Engineer: Which surface of the target does the binder cover?

Analyst: The target is a DUF1579 domain-containing protein from Polyangiales, possibly one domain of it. The binder lies across several strands and the neighbouring loops, including a stretch near the C-terminus. Every structure and outcome here is a computational prediction for that interface, not a measurement.

Engineer: The target sequence is: MRRLTGAWSARIKHYERPNQPPRESSGEFLARMDIGGLFLCREVNFGMAGFQGRGITGYDASRGTYVGTWVDSTSPLIYRTEGHFDARGVYCEHSEVPSANGASNRLRLTTEVIAPNQMLLRIYEPDEVGNETLVIQIEHTRRRFID

The starting design, a 94-residue minibinder, is: NKLFKIALAEFEFLYKLFKLYLEEAIDEYNIKENLQKEGRKKIDEAFKKHEKDYYKMKDKYGNDPKKMIKTHKKILDKSEKEYKKIIKKVIEKN

Structure prediction before any mutation:
Amino acid sequence: MRRLTGAWSARIKHYERPNQPPRESSGEFLARMDIGGLFLCREVNFGMAGFQGRGITGYDASRGTYVGTWVDSTSPLIYRTEGHFDARGVYCEHSEVPSANGASNRLRLTTEVIAPNQMLLRIYEPDEVGNETLVIQIEHTRRRFID
Amino acid sequence: NKLFKIALAEFEFLYKLFKLYLEEAIDEYNIKENLQKEGRKKIDEAFKKHEKDYYKMKDKYGNDPKKMIKTHKKILDKSEKEYKKIIKKVIEKN
């Protein structure tokens, strides 16, 4: 989790239509270890576009996985997240909104630190036949004080 | 006012960003404790000063989105420059 910390600028690609170029936007990302160093606390702000998001993730030793929550300005939904690092060190997680009849709004996410200053997030959504479609890609570039 | 809330959120995010930059500088440059306290205090004071400007903006331009966006960007730029100056001075004095 500590590799994800710091300040990052983000280029966001929204894959809204098949075979069409993605819609692009930009934003800022902060991540820190907080609350006794036990949690990765993440914050997102897309400026005047108005998107804001916050997440908290910690390690659950009894499950052997990372568990957390995510909320953002698009709705009052509280997503539950669960993930693990794969053999290549890619953080693989899913998110969903728990309900009495199971979960809704299921997403699969991968986060990869591809260089010391570059982090790549991909978000996948199931389609009508159960295949997963890439819907968002975020290219993060680490921000430095002087930049 | 939704536009004002969005602008204020970006201003608050900038403040959090520069608090993080100050803590990174403290660790990197091994900043003396008295200068750590001075830096944190000055960033907080700058935030509170410019926050007052945001509420003046709301009162004056609450029904003028174009002027609100323009004024927001001016305050944001001024705040960023002041935060940078504070951190640079803390490093220099060390």

How do they meet?

Analyst: Mostly through the binder's helix 1. Its I6 lies against target M48 and G50, F13 sits on the strands, and F18 and Y21 reach target F145. Helix 3 adds contacts with M48 and F145.

Engineer: What should L17R, in helix 1, do to binding strength?

Analyst: It is predicted to strengthen it. Leucine only grazes target A7, L30 and R143. The longer arginine rests against all three and forms a salt bridge with target E28, which probably outweighs having the positive R143 nearby. This mutant becomes the running best.

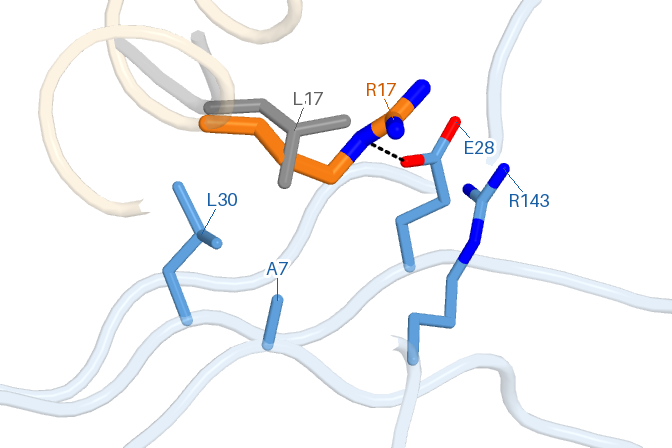
L17R beside target A7, E28, L30 and R143, with the old side chain gray, the new one orange and target residues blue. Throughout, dashed lines are the polar contacts of just the one model drawn; a bond that most other predictions lack is treated as absent in the text.

Engineer: How does the helix 1 double mutant L20V with Y29A compare with the running best?

Analyst: Its predicted affinity falls far short. Binder L20 lies against target G6, whereas valine meets L38 and Y59, suggesting that the binder has shifted. Position 29 loses its light touch on target I146, and binder Y21 leaves target A7. Either smaller side chain could be responsible, and neither is kept.

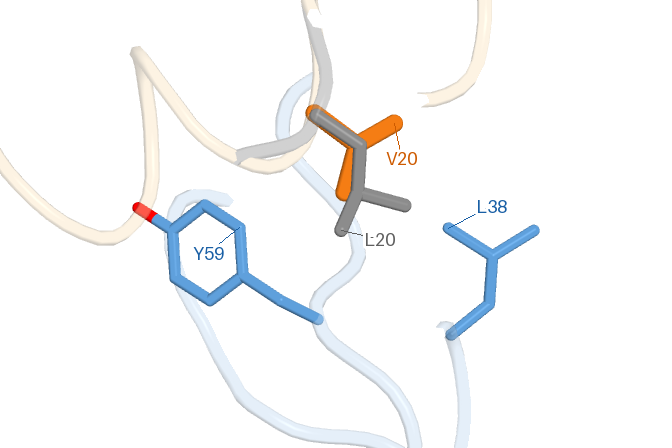
L20V with target L38 and Y59, the old binder overlaid on the new pose.

Engineer: What does F13S do to complex formation?

Analyst: The complex is predicted to be strongly disfavoured. The phenylalanine spreads across target E28, F29, L30, E43, V44 and N45, while serine merely brushes E28, L30 and N45. A small polar group probably leaves this broad patch uncovered. F13 stays.

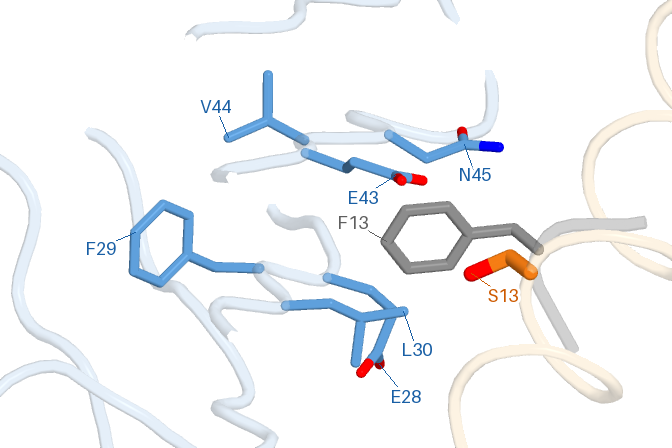
F13S with target E28, F29, L30, E43, V44 and N45.

Engineer: Would L3I, near the start of helix 1, change binding strength?

Analyst: Probably not, by the prediction. The two residues are similarly sized and nonpolar, and each only skims target M48. The running best keeps L3.

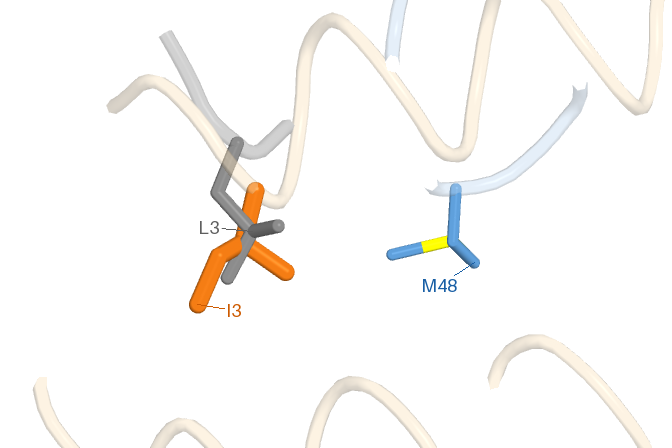
L3I beside target M48.

Engineer: How does F13I compare in affinity?

Analyst: It is predicted to fall short of the running best, though by less than serine. Isoleucine holds on to target L30 and N45 but loses the rest of the ring's footprint. Nonpolar bulk seems to help, with the broad aromatic face fitting best, so F13 remains.

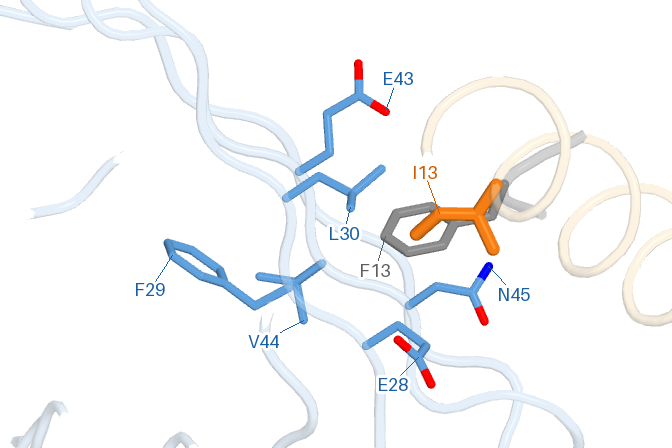
F13I with target E28, F29, L30, E43, V44 and N45.

Engineer: What is the effect of Y21I, in helix 1, on complex formation?

Analyst: It is predicted to leave it about the same. Isoleucine retains the tyrosine's contacts with target A7 and F145 but gives up R143 and R144. Binder F18 loses F145 while binder I91 gains it, among other new contacts, so gains and losses may cancel. The mutation is not adopted.

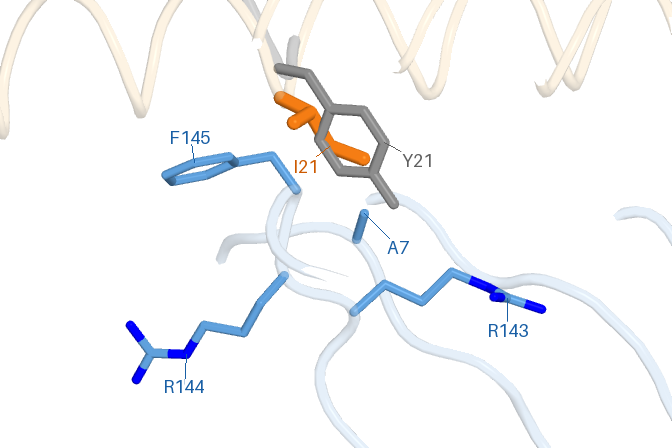
Y21I with target A7, R143, R144 and F145.

Engineer: And what would Y21Q do to binding strength?

Analyst: Stronger binding is expected. Glutamine also lies against target A7 and F145, and it hydrogen-bonds to the backbone of R143 and R144. Its amide probably suits that loop better than tyrosine or isoleucine, neither of which makes those bonds here. Binder A25 and Y29 now meet F145, although F18 leaves it and R17 loses target A7 and its salt bridge. Q21 joins R17 in the running best.

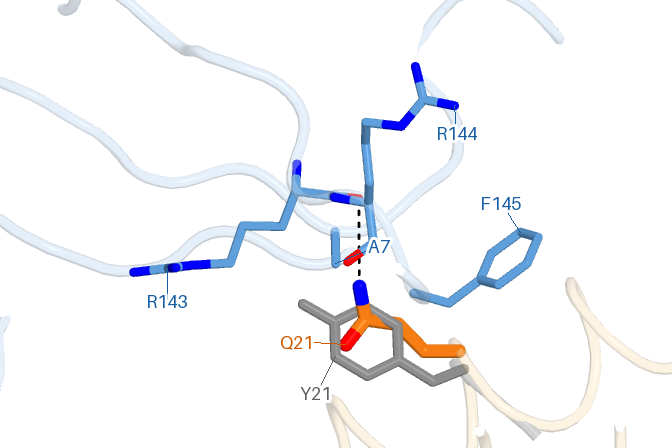
Y21Q with target A7, R143, R144 and F145.

Engineer: How does K49F, in helix 2, compare with the running best?

Analyst: The predicted affinities match closely. Neither lysine nor phenylalanine makes lasting contact with the target, so the ring has nothing there to cover. K49 stays.

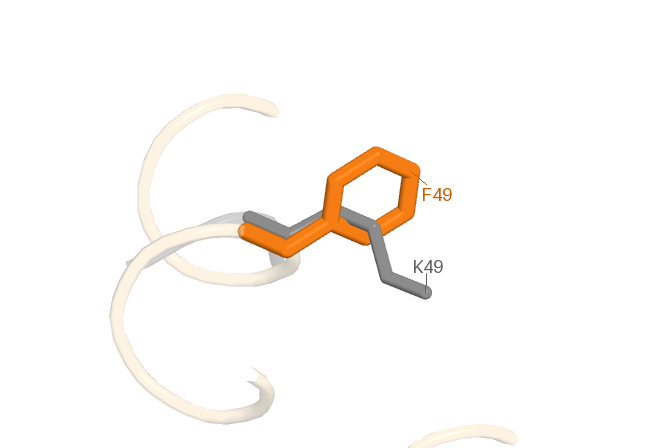
K49F, with no target residue near enough to be drawn.

Engineer: What do A25Y in helix 1 and I87V in helix 3 together do to complex formation?

Analyst: The complex is predicted to be favoured. Alanine reaches only target F145, whereas tyrosine lies along R144, F145 and I146 and hydrogen-bonds to the backbone of the last two. Valine settles against F145, which isoleucine only brushes. Binder R17 regains its salt bridge and F18 returns to F145, while Y29 and I91 leave it. The tyrosine's contacts are suggestive, but this mutant alone cannot divide the credit. Both mutations are carried forward.

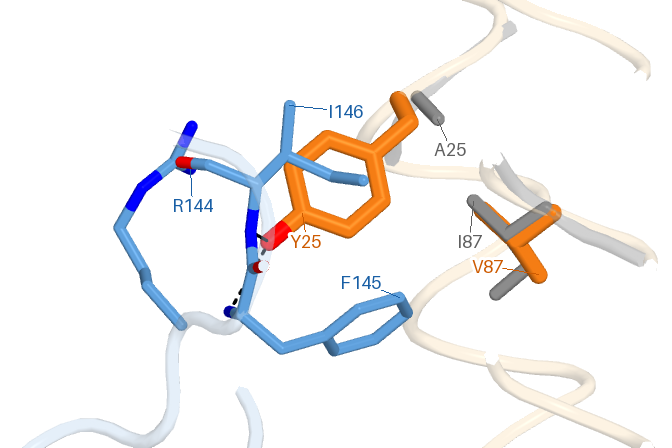
A25Y and I87V with target R144, F145 and I146.

Engineer: What should I6F with F18V, both in helix 1, do to binding strength?

Analyst: They are predicted to weaken it greatly. Yet position 6 still touches target M48 and G50, and position 18 still touches F145. Elsewhere, binder Y29 loses target I146, K88 loses F145, and E10 comes near the like-charged target E28. These shifts don't clearly explain so large a drop or single out either mutation. Both are dropped.

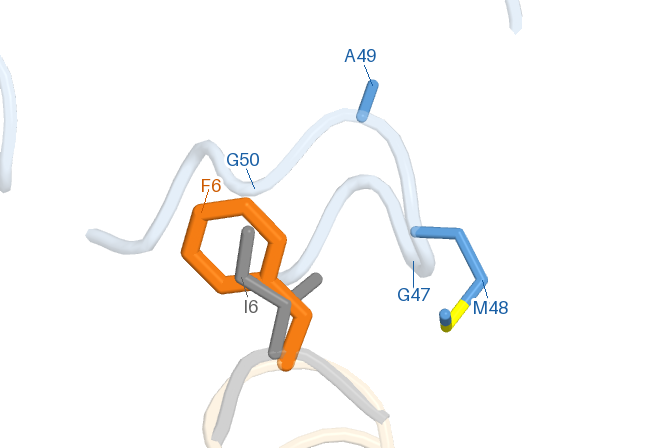
I6F with target G47, M48, A49 and G50.

Engineer: How does Y25Q compare in affinity?

Analyst: It is predicted to fall below the running best. Glutamine keeps only target F145, losing the tyrosine's other contacts and its backbone hydrogen bonds. Two salt bridges also go: binder R17 to target E28, and binder E28 to target R144. Since V87 is unchanged, the tyrosine itself appears to matter, and it stays.

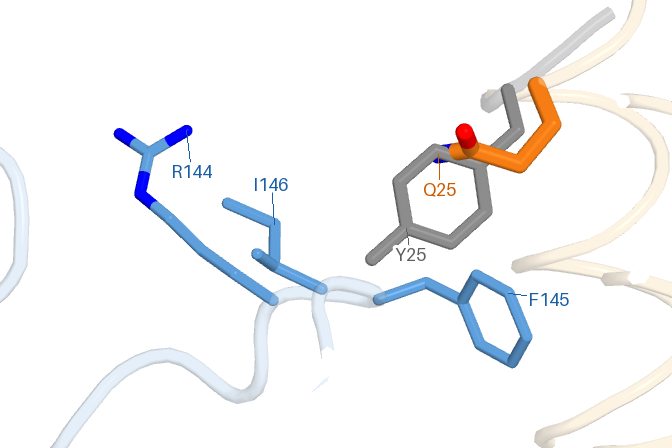
Y25Q with target R144, F145 and I146.

Engineer: What about Y25H and complex formation?

Analyst: The complex is predicted to be disfavoured. Histidine likewise touches only target F145 and misses the backbone bonds, and binder R17 again loses its salt bridge. A smaller polar ring seems to lack tyrosine's reach and covering area. Y25 is retained.

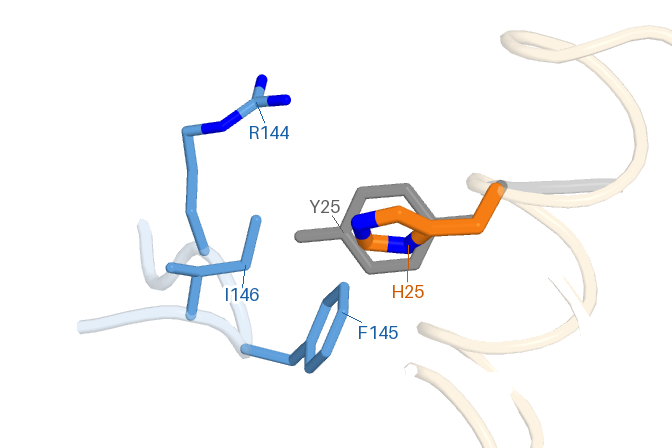
Y25H with target R144, F145 and I146.

Engineer: Would K84G, in helix 3, change binding strength?

Analyst: Weaker binding is expected. The lysine lies against target F145, probably through the nonpolar part of its side chain, and glycine hardly reaches it. Glycine also tends to destabilise helices, which may contribute. K84 stays.

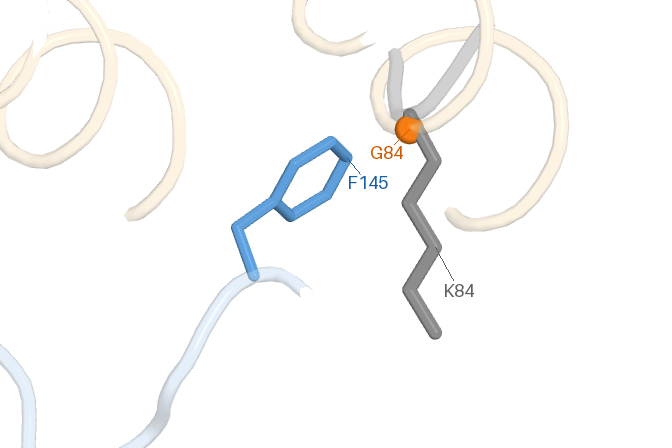
K84G beside target F145.

Engineer: How does the helix 1 pair A7Y and K16E compare with the running best?

Analyst: It trails in predicted affinity. Binder A7 rests on target M48, but tyrosine finds no stable contact, and binder L3, I6 and H72 lose M48 too. Meanwhile, K16's salt bridge with target E43 gives way to two neighbouring negative charges. Crowding and repulsion are both plausible causes, and this mutant cannot separate them. Neither mutation is kept.

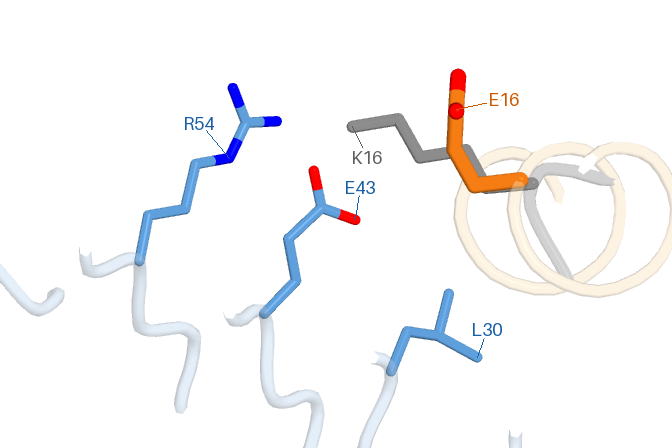
K16E with target L30, E43 and R54.

Engineer: What does E24R, in helix 1, do to complex formation?

Analyst: It is predicted to disfavour it strongly. Glutamate only grazes target G6 and A7. Arginine lies against G6 and hydrogen-bonds to target T5, but brings its positive charge near target R142. Binder Y29 loses target I146, and K84 and K88 lose F145, so repulsion or bulk may be disturbing the hold on that loop. E24 stays.

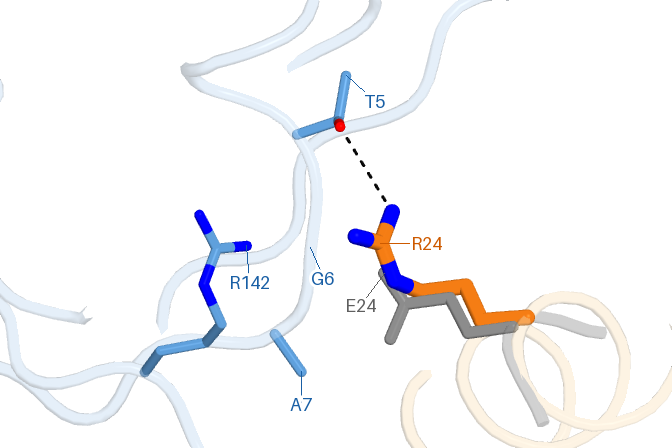
E24R with target T5, G6, A7 and R142.

Engineer: Which design comes out best overall?

Analyst: The one carrying L17R, Y21Q, A25Y and I87V. It is predicted to bind far better than the start, and its interface is modelled with confidence.

Its sequence is: NKLFKIALAEFEFLYKRFKLQLEEYIDEYNIKENLQKEGRKKIDEAFKKHEKDYYKMKDKYGNDPKKMIKTHKKILDKSEKEYKKIVKKVIEKN

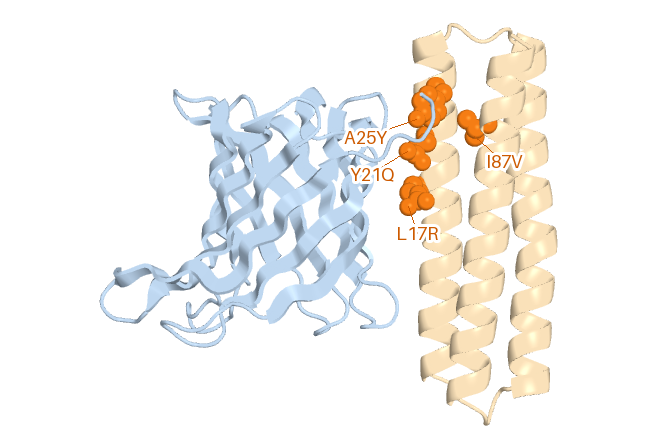
The final complex, with the target pale blue, the binder pale orange and the side chains that differ from the start as orange spheres.

Engineer: So what does this target want from a binder?

Analyst: The predictions favour a broad aromatic ring at binder position 13, covering the strands around target L30 and N45, and arginine at 17 to pair with target E28. Along the target's R143 to I146 loop, they favour side chains that both cover the surface and hydrogen-bond to the backbone: glutamine at 21 and tyrosine at 25. Binder F18, K84, V87 and K88 help surround target F145.

On weaker evidence from double mutants, they favour keeping binder I6 and a small A7 against target M48, K16 opposite target E43, and L20 against target G6. The substitutions tried at binder positions 3 and 49 make little difference. The changes to avoid are smaller side chains at 13 or 25, glycine at 84, and arginine at 24, close to target R142.